Reading a minibinder's interface with a Thiothrix DUF7706 family protein

The surface this binder covers has two parts: an exposed strand near the target's N-terminus and, beside it, a largely hydrophobic face built from helices. The target is a DUF7706 family protein from Thiothrix, possibly just one domain of it. The 94-residue minibinder pairs its own strand with the target's and lays two helices alongside.

Target sequence: MNEAEETTLTIEVPEQAIGWFQTFVDRAHFDTFRDLAENFDEEEAYALRDAVYAINAAIIKARGAIGHEQ

Starting binder: QEEEEAEDEEERRLRRLQLRALIKFLTTLIRKLLGDDGGDEDEEYENIITVTLTIVADRGESAREARRRFARLARKLLNYVAERLAELEEEERQ

Co-folded model of the target and the binder:
């Protein structure tokens, strides 16, 4: 048995959202995510960071797949 | 020069539009994670990028539990973005 399960979904991202989101990812610090976490929980802060990075990675992969690189 | 201040105001307008688009994206993401499949009809955006998101379940977590966990995290991000938009809208009224 696999020890970890994966789930995938396909979702559409408006281009207008990408720039702001990627700037946020570039400038976010751990404190940013801790302030978002309930009761400033650091485990949740790491989970928030990981979630944000997963979204960003999916965007980068999708953009690379359509050949925007010049 | 007053032209630089006008350009700063236009930049804030564009940022509000970006935040609104991000709010829509996060709202749709949360709905899909929770199994709601009826929310993306009649929505039309120009310049849409289709992405595939992979969520890895924690130890002992089912795929459904992982989706619910990710949705809770995305909702916190959504609230943050909404607060940023509200701040920009208040600045516009000043």
């Amino acid at each position: 048995m696999n020890e970890a399960e994966e789930t995938t979904l396909t979702i559409e991202v408006p281009e207008q959202a990408i720039g702001w989101f990627q700037t946020f990812v570039d400038r976010a610090h751990f404190d940013t995510f801790r302030d978002l976490a309930e009761n400033f929980d650091e485990e949740e802060a790491y989970a928030l960071r990981d979630a944000v990075y997963a979204i960003n990675a999916a965007i980068i992969k999708a953009r690379g797949a359509i050949g925007h690189e010049q | 020069q007053e032209e630089e201040e006008a350009e700063d105001e236009e930049e804030r307008r564009l940022r509000r539009l970006q935040l609104r688009a991000l709010i829509k994206f996060l709202t749709t993401l949360i709905r899909k994670l929770l199994g709601d499949d009826g929310g993306d009809e009649d929505e039309e955006y120009e310049n849409i990028i289709t992405v595939t998101l992979t969520i890895v379940a924690d130890r002992g977590e089912s795929a459904r539990e992982a989706r619910r966990r990710f949705a809770r995290l995305a909702r916190k991000l959504l609230n943050y973005v909404a607060e940023r938009l509200a701040e920009l809208e208040e600045e516009e009224r000043q």

All structures and effects here come from computer modelling, and none is measured. Each variant is built on the running best, initially the starting binder, and compared with it. Mutations are always in the binder.

We begin with Thr28Phe, Tyr45Trp, Thr52Trp and Ile55Arg. Thr28 touches target Ile11, Tyr45 rests on target Pro14, Thr52 grazes the target strand, and Ile55 pairs with target Thr7. Does this variant show enhanced affinity?

Prediction: No, greatly diminished. The model finds no reliable bound arrangement. So many larger side chains may crowd the paired strands, but no single mutation can be blamed.

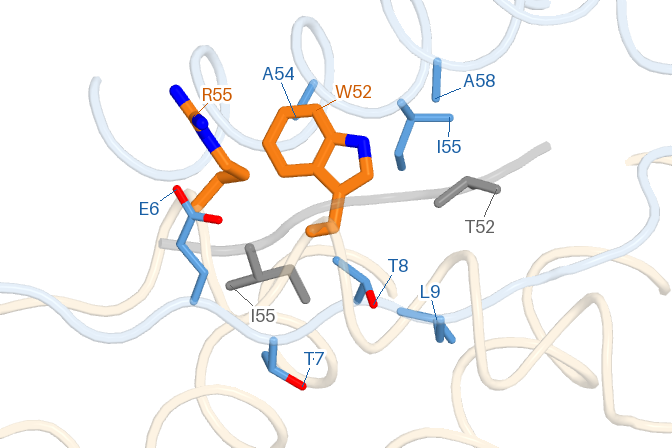
Thr52Trp and Ile55Arg laid onto the earlier design's pose near target Thr7, Thr8 and Leu9, with old side chains gray, new ones orange and target residues blue. These views use one predicted model apiece and draw its polar contacts as dashes; only those that persist from model to model count as bonds in the text.

Next come Leu53Tyr, Ile55Val, Ala63Val and Lys76Met. On the strand, Leu53 contacts target Leu9, Ala54 and Ile55, while binder Ile55 meets target Thr7. In the second helix, Ala63 hydrogen-bonds through its backbone to target Glu5, and Lys76 forms a salt bridge with target Glu44. Is this set expected to increase affinity?

Prediction: No; a decrease is expected. The strands stay paired, but Tyr53 stops packing against target Leu9, and the position 63 hydrogen bond and position 76 salt bridge disappear. Any of these could contribute.

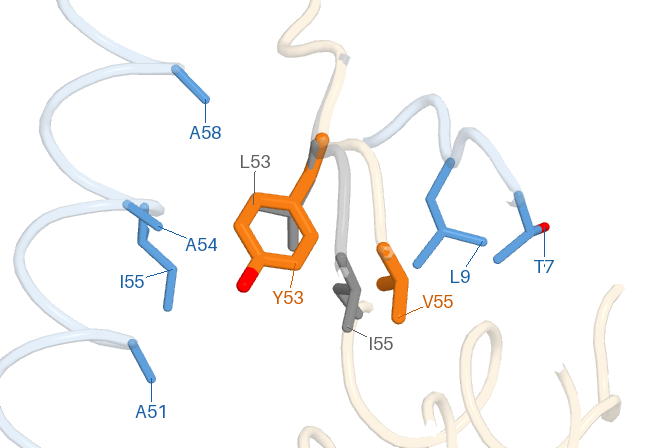
Leu53Tyr and Ile55Val beside target Thr7, Leu9, Ala54 and Ile55.

Consider Leu19Phe, Leu29Lys, Thr54Phe and Val56Lys. The first-helix leucines touch target Trp20 and Ile11 respectively; both strand residues touch target Glu6, and Thr54 also meets target Thr8. Is this variant worth synthesizing for tighter binding?

Prediction: No, it probably binds far worse. No trustworthy complex emerges. Putting a charged lysine against hydrophobic target Ile11 is one plausible cost, though the mutations cannot be separated.

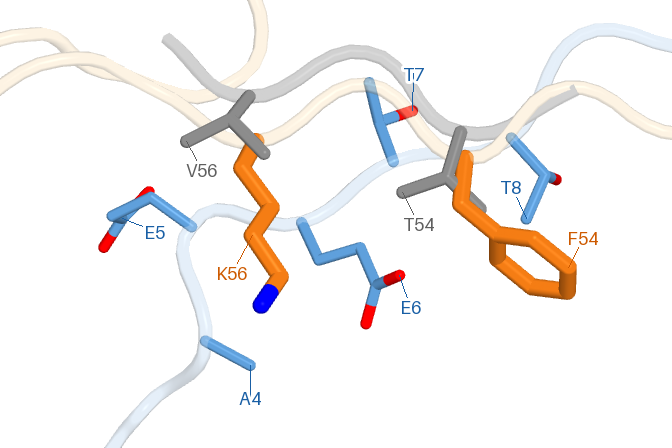
Thr54Phe and Val56Lys near target Glu6, Thr7 and Thr8.

Asn47, in the loop before the binder's strand, shares a backbone hydrogen bond with target Glu15. What does Asn47Asp do to binding?

Prediction: Nothing notable; binding holds steady. Aspartate keeps the bond and adds some contact with that glutamate. A backbone interaction needs no particular side chain, which may explain the tolerance.

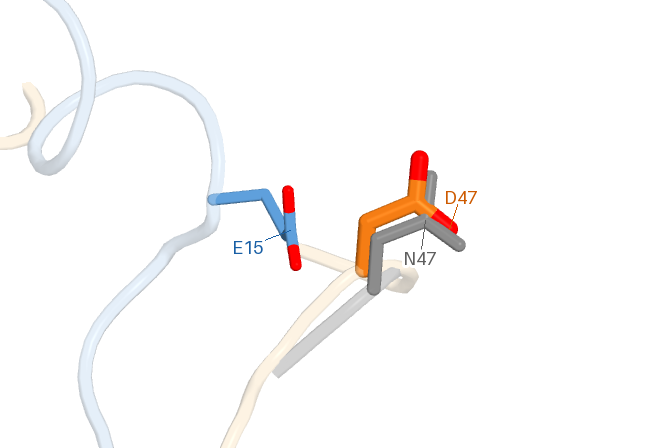
Asn47Asp next to target Glu15.

Thr54 lies on the binder's strand against target Glu6 and Thr8. Should Thr54Val be considered a gain-of-binding variant?

Prediction: No, binding is neutral. Valine keeps the contact with target Glu6 but lets go of Thr8. Both side chains are beta-branched and suit a strand, so the hydroxyl seems dispensable.

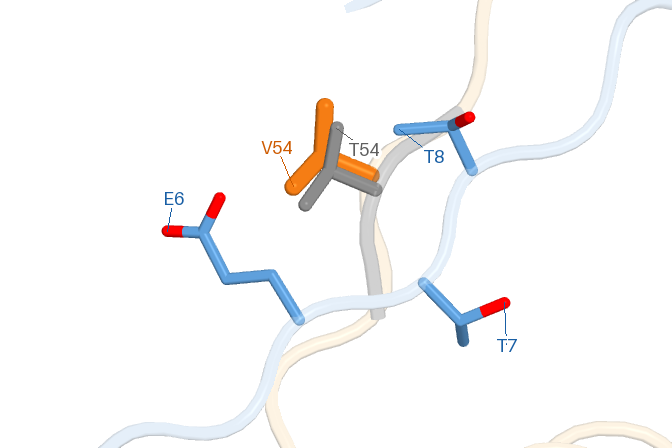
Thr54Val opposite target Glu6, Thr7 and Thr8.

Phe70, in the second helix, covers target Ala51, Ala54 and Ile55. Quick sanity check on Phe70Leu: gain, loss, or wash?

Prediction: Loss. Leucine only brushes target Ala51, and binder Leu53 loses contact with target Leu9 and Ala54. The small alanines probably leave a hollow that a ring fills and leucine cannot.

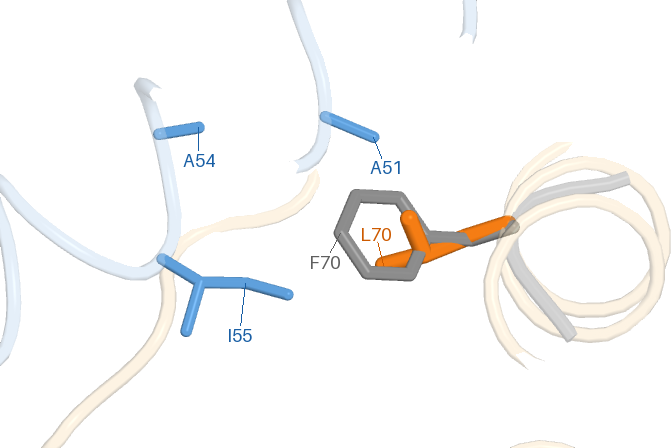
Phe70Leu facing target Ala51, Ala54 and Ile55.

Glu61 sits in a binder loop, only just reaching target Glu5. Does Glu61Ile show enhanced affinity over the running best?

Prediction: No, comparable. Isoleucine is equally remote, probably too peripheral to matter, although a few contacts with target Leu9 and Ile11 lapse elsewhere.

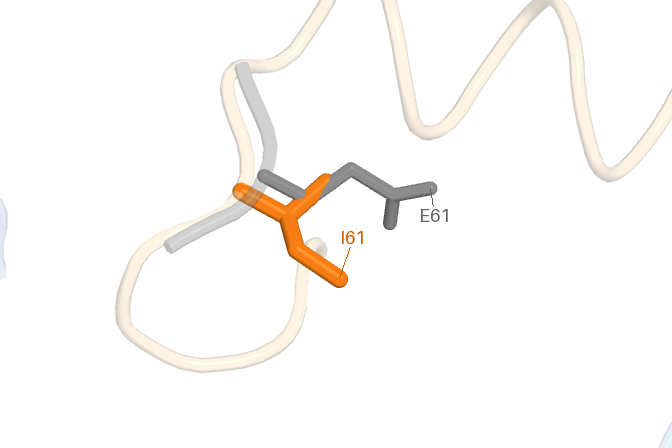
Glu61Ile, with no target residue close enough to be drawn.

Now take Leu29Phe, Val56Ala, Leu73Gln and Lys76Gln. Leu29 touches target Ile11, Val56 touches target Glu6, Leu73 sits on target Ala47, Leu48 and Ala51, and Lys76 pairs with target Glu44. Are these mutations expected to increase affinity?

Prediction: No; a decrease is expected. Phe29 reaches further, to target Leu9 and Ile55, and both glutamines hydrogen-bond to target Glu44, while Ala56 makes little contact. Burying polar Gln73 on a hydrophobic patch may cost more than the new bonds repay, but its effect is not isolated.

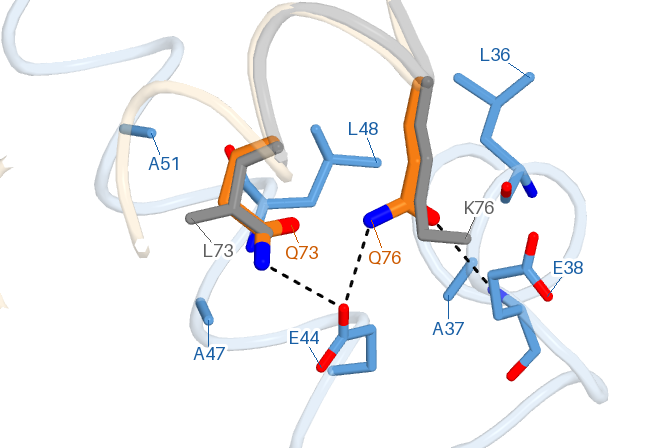
Leu73Gln and Lys76Gln near target Glu38, Glu44, Ala47, Leu48 and Ala51.

Leu77, further along the second helix, touches target Phe24. Is Leu77Tyr worth synthesizing for tighter binding?

Prediction: Yes, likely worth it. Tyrosine keeps target Phe24 and also reaches Phe21 and Val52, while binder Arg84 settles against target Trp20. The longer aromatic side chain seems to fill space that leucine leaves open. This variant becomes the running best.

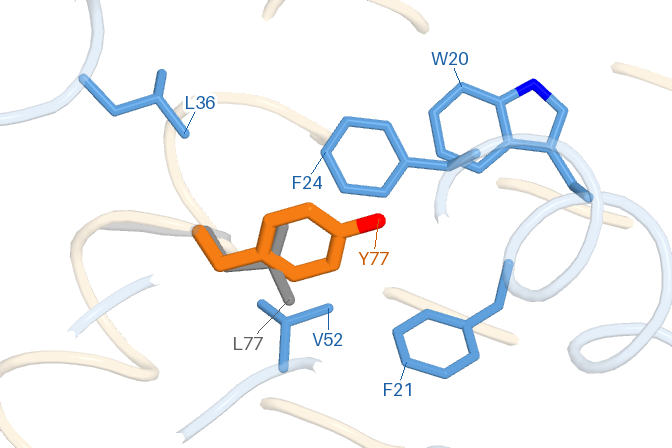
Leu77Tyr among target Phe21, Phe24 and Val52.

One helical turn away, Tyr80 lies against target Phe24 and Leu36. What does Tyr80Phe do to binding?

Prediction: Nothing notable; binding holds steady. Phenylalanine keeps the same partners, suggesting that the ring makes the useful contact and the hydroxyl adds little. The running best keeps Tyr80.

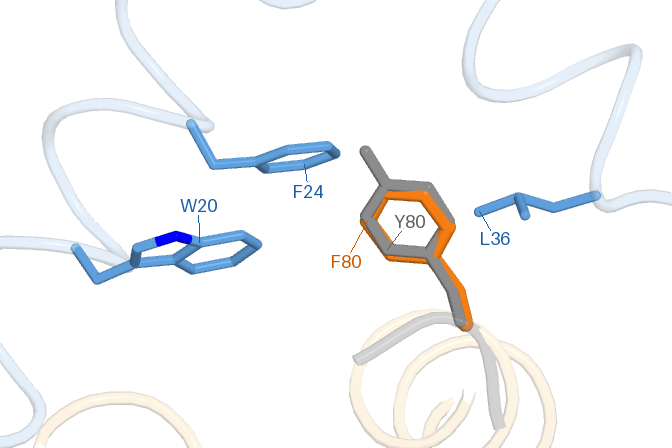
Tyr80Phe against target Phe24 and Leu36.

Another variant combines Gln18Glu, Ile55Val, Ser62Thr and Tyr77Leu. Gln18 touches target Trp20, Ile55 pairs with target Thr7, Ser62 skims target Glu5, and Tyr77 contacts target Phe21, Phe24 and Val52. Should this count as a gain-of-binding variant?

Prediction: No, it loses binding. Leu77 falls short of target Val52, and Val55 keeps its backbone bond to target Thr7 but not its packing. Undoing Leu77Tyr probably contributes, given that mutation's effect alone.

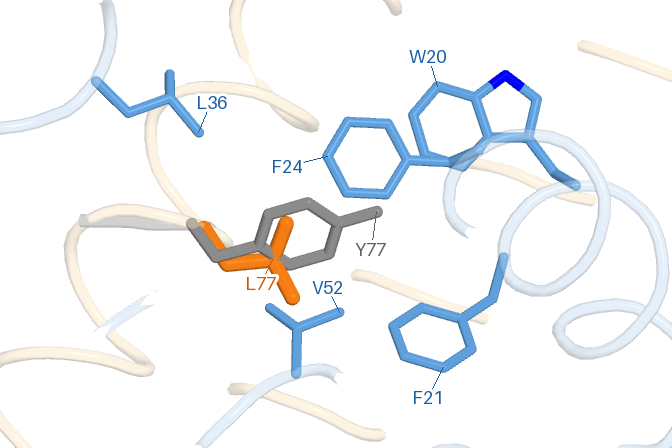
Tyr77Leu near target Phe21, Phe24 and Val52.

In the running best, Lys76 forms salt bridges with target Glu38 and Glu44 and leans on target Leu48. Is Lys76Ile a gain, a loss, or a wash?

Prediction: Wash. Isoleucine gives up the salt bridges but packs against target Leu36, Glu44 and Leu48. Hydrophobic contact may compensate, or the charge pairs may be worth little in competition with water.

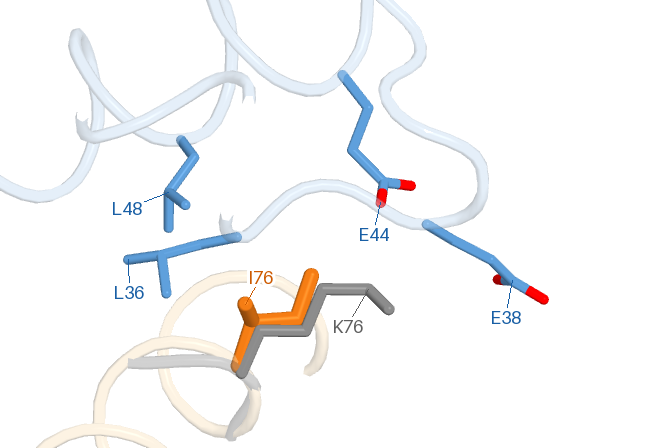
Lys76Ile among target Leu36, Glu38, Glu44 and Leu48.

Ala21Gly, Leu26Ala, Lys32Trp and Phe70Met all fall in the binder's helices. Ala21 nestles against target Pro14, Gln16 and Ala17, Leu26 grazes target Ile55, Lys32 lies along target Leu9 and Ile11, and Phe70 covers target Ala51, Ala54 and Ile55. Does this variant show enhanced affinity?

Prediction: No, greatly diminished. Gly21 and Ala26 make little or no contact, Trp32 trades target Leu9 for Thr10, and Met70 retains only target Ala51. That echoes Phe70Leu, and glycine may also destabilize the first helix, but the blame cannot be divided.

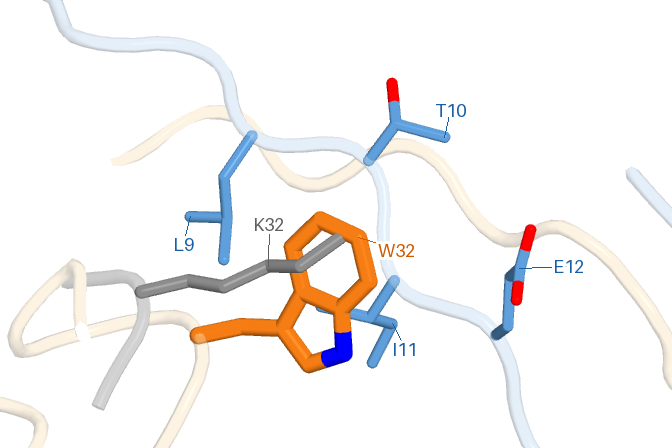
Lys32Trp beside target Leu9, Thr10 and Ile11.

Val51, on the binder's strand, shares a backbone bond with target Ile11 and packs against target Val13, Ala58, Ile59 and Ala62. Is Val51Ile expected to increase affinity?

Prediction: No; no change is expected. Isoleucine keeps all these contacts and also packs against target Ile11. The pocket apparently accepts an extra carbon without rewarding it, and Val51 stays.

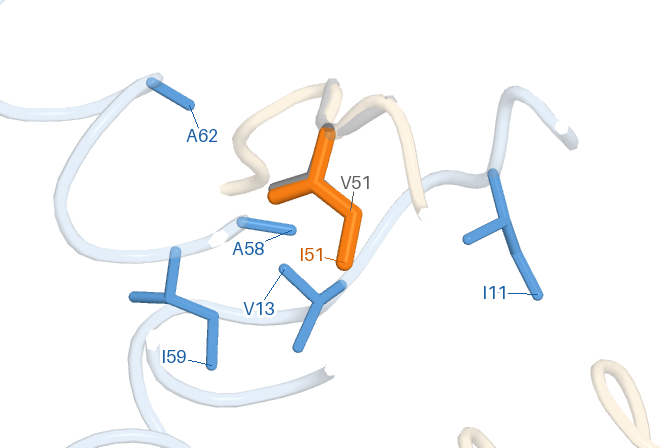
Val51Ile among target Ile11, Val13, Ala58, Ile59 and Ala62.

Gln18, in the first helix, rests on target Trp20. Is Gln18Glu on its own worth synthesizing?

Prediction: Probably not; binding looks unchanged. Glutamate has nearly the same shape and keeps the contact, so the added charge seems to matter little here.

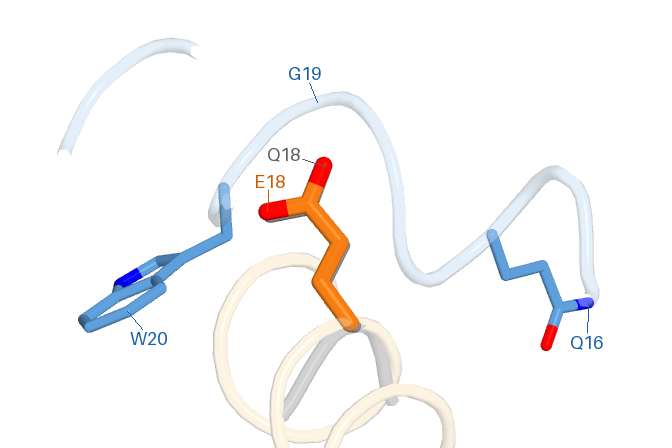
Gln18Glu near target Gln16 and Trp20.

Ser62, in the loop after the binder's strand, has only a faint contact with target Glu5. What does Ser62Glu do to binding?

Prediction: It weakens binding. Glutamate makes no lasting contact with the target, and binder Leu53, Thr54 and Ile55 each lose some packing, though binder Arg59 now touches target Glu5. Repulsion from the target's acidic N-terminus, or a reshaped loop, may unsettle this end of the strand.

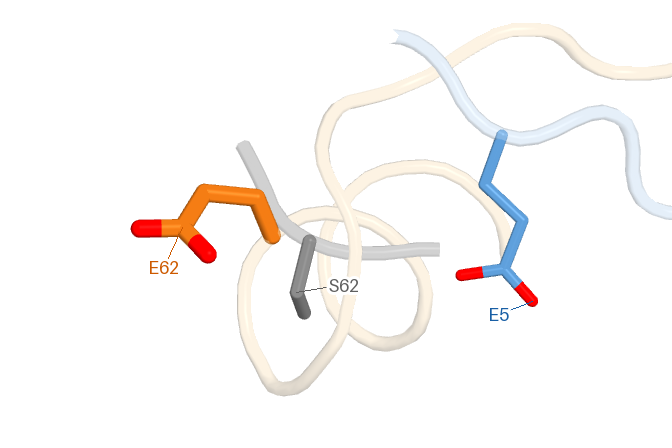
Ser62Glu near target Glu5.

Now consider Arg15Glu, Ile48Leu, Val51Ile and Tyr80Phe. Arg15, in the first helix, lies on target Trp20, and Ile48, on the strand, touches target Glu12. Val51 fills its pocket by target Val13, and Tyr80 meets target Phe24 and Leu36. Should this be considered a gain-of-binding variant?

Prediction: Yes, it gains binding. Glu15 in the binder hydrogen-bonds to target Trp20, and Leu48 in the binder reaches target Pro14 as well as Glu12. Ile51 and Phe80 behave as they do alone, where each is neutral. That hints at positions 15 and 48, but neither is tested singly and the combination may matter. All four mutations enter the running best.

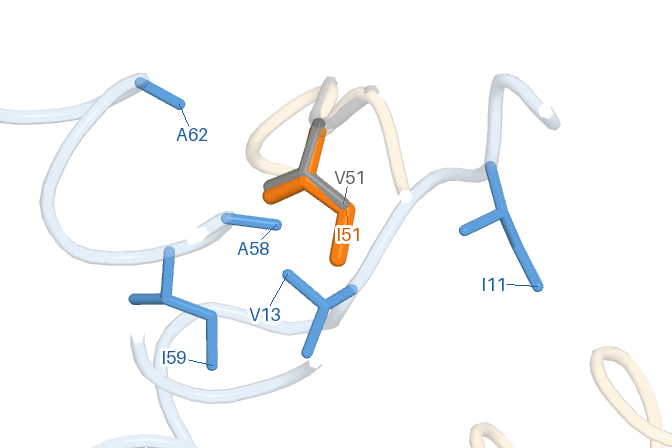
Val51Ile, one mutation of this set, beside target Ile11, Val13, Ala58, Ile59 and Ala62.

Val56, at the end of the binder's strand, now just skims target Ala4, Glu5 and Glu6. A quick check on Val56Arg: gain, loss, or wash?

Prediction: Wash. Arginine packs against target Glu6 and forms a salt bridge with it. Such a pair near a chain end is probably too exposed to add much.

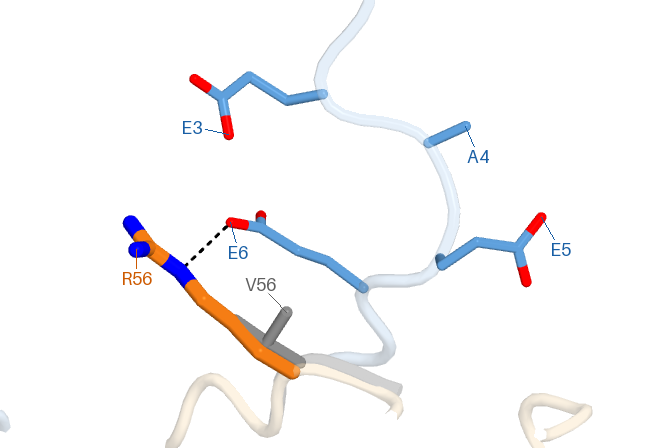
Val56Arg near target Glu3, Ala4, Glu5 and Glu6.

Take Ile49Met, Leu53Met, Phe70Trp and Tyr77Glu. On the strand, Ile49 contacts target Ile18 and Arg63, and Leu53 contacts target Ala54 and Ile55. Phe70 covers those last two and target Ala51, while Tyr77 meets target Phe21, Phe24 and Val52. Does this variant show enhanced affinity over the running best?

Prediction: No, diminished. Met49 extends to target Ile59, Ala62 and Ile66, and Trp70 keeps phenylalanine's partners, but Met53 loses target Ala54 and Glu77 holds only target Phe24. A charge in that hydrophobic site is a likely cost, though it is not tested alone.

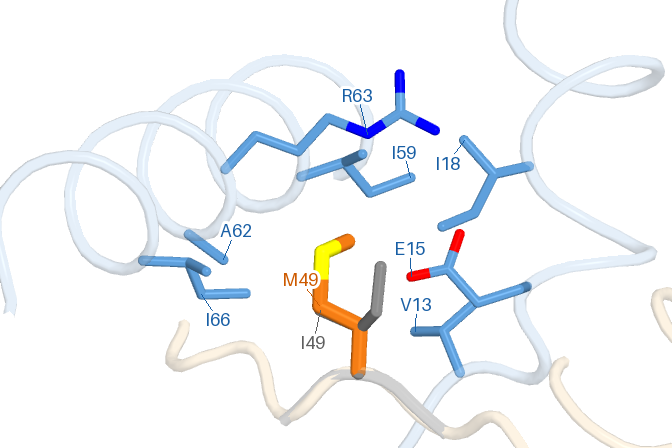
Ile49Met near target Ile18, Ile59, Ala62, Arg63 and Ile66.

The best design overall carries Leu77Tyr together with Arg15Glu, Ile48Leu, Val51Ile and Tyr80Phe. It is predicted to bind far better than the starting binder, and its interface is modelled with confidence.

Final binder: QEEEEAEDEEERRLERLQLRALIKFLTTLIRKLLGDDGGDEDEEYENLITITLTIVADRGESAREARRRFARLARKYLNFVAERLAELEEEERQ

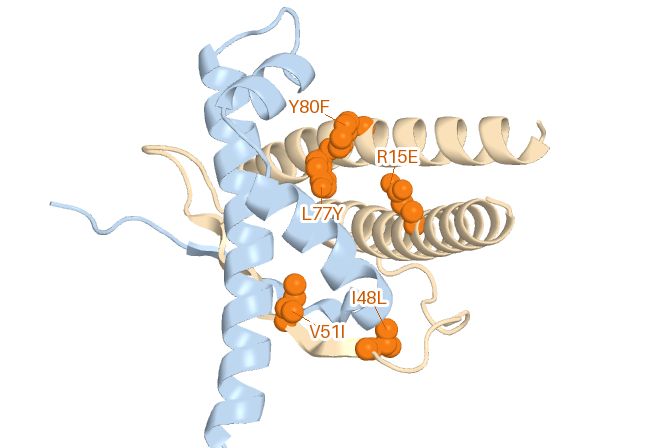
The whole final complex, with the target pale blue, the binder pale orange and the side chains that differ from the start as orange spheres.

For this target, the predictions favor a binder strand whose backbone pairs with the target's, running from binder Asn47 through positions 49, 51, 53 and 55 to Ala57. Aliphatic side chains on that strand meet the target's hydrophobic surface, and either valine or isoleucine serves at 51. In the first helix, the best design keeps a small alanine at 21 and hydrophobic Leu19, Leu22, Phe25, Leu29 and Leu33 along the surface between target Trp20 and Leu9. It also has glutamate at 15 and leucine at 48, supported only as part of a combination.

The clearest predicted preferences are for aromatic rings in the second helix: phenylalanine at 70 over target Ala51, Ala54 and Ile55, and tyrosine at 77 against target Phe21, Phe24 and Val52. Either tyrosine or phenylalanine suits 80. Salt bridges at 56 and 76 appear optional.

The predictions argue against leucine at 70 or 77 and against glutamate at 62. With less certainty, because these mutations come in groups, they also discourage polar or charged side chains at 29, 73 and 77, glycine at 21, and several bulky replacements at once around the paired strands.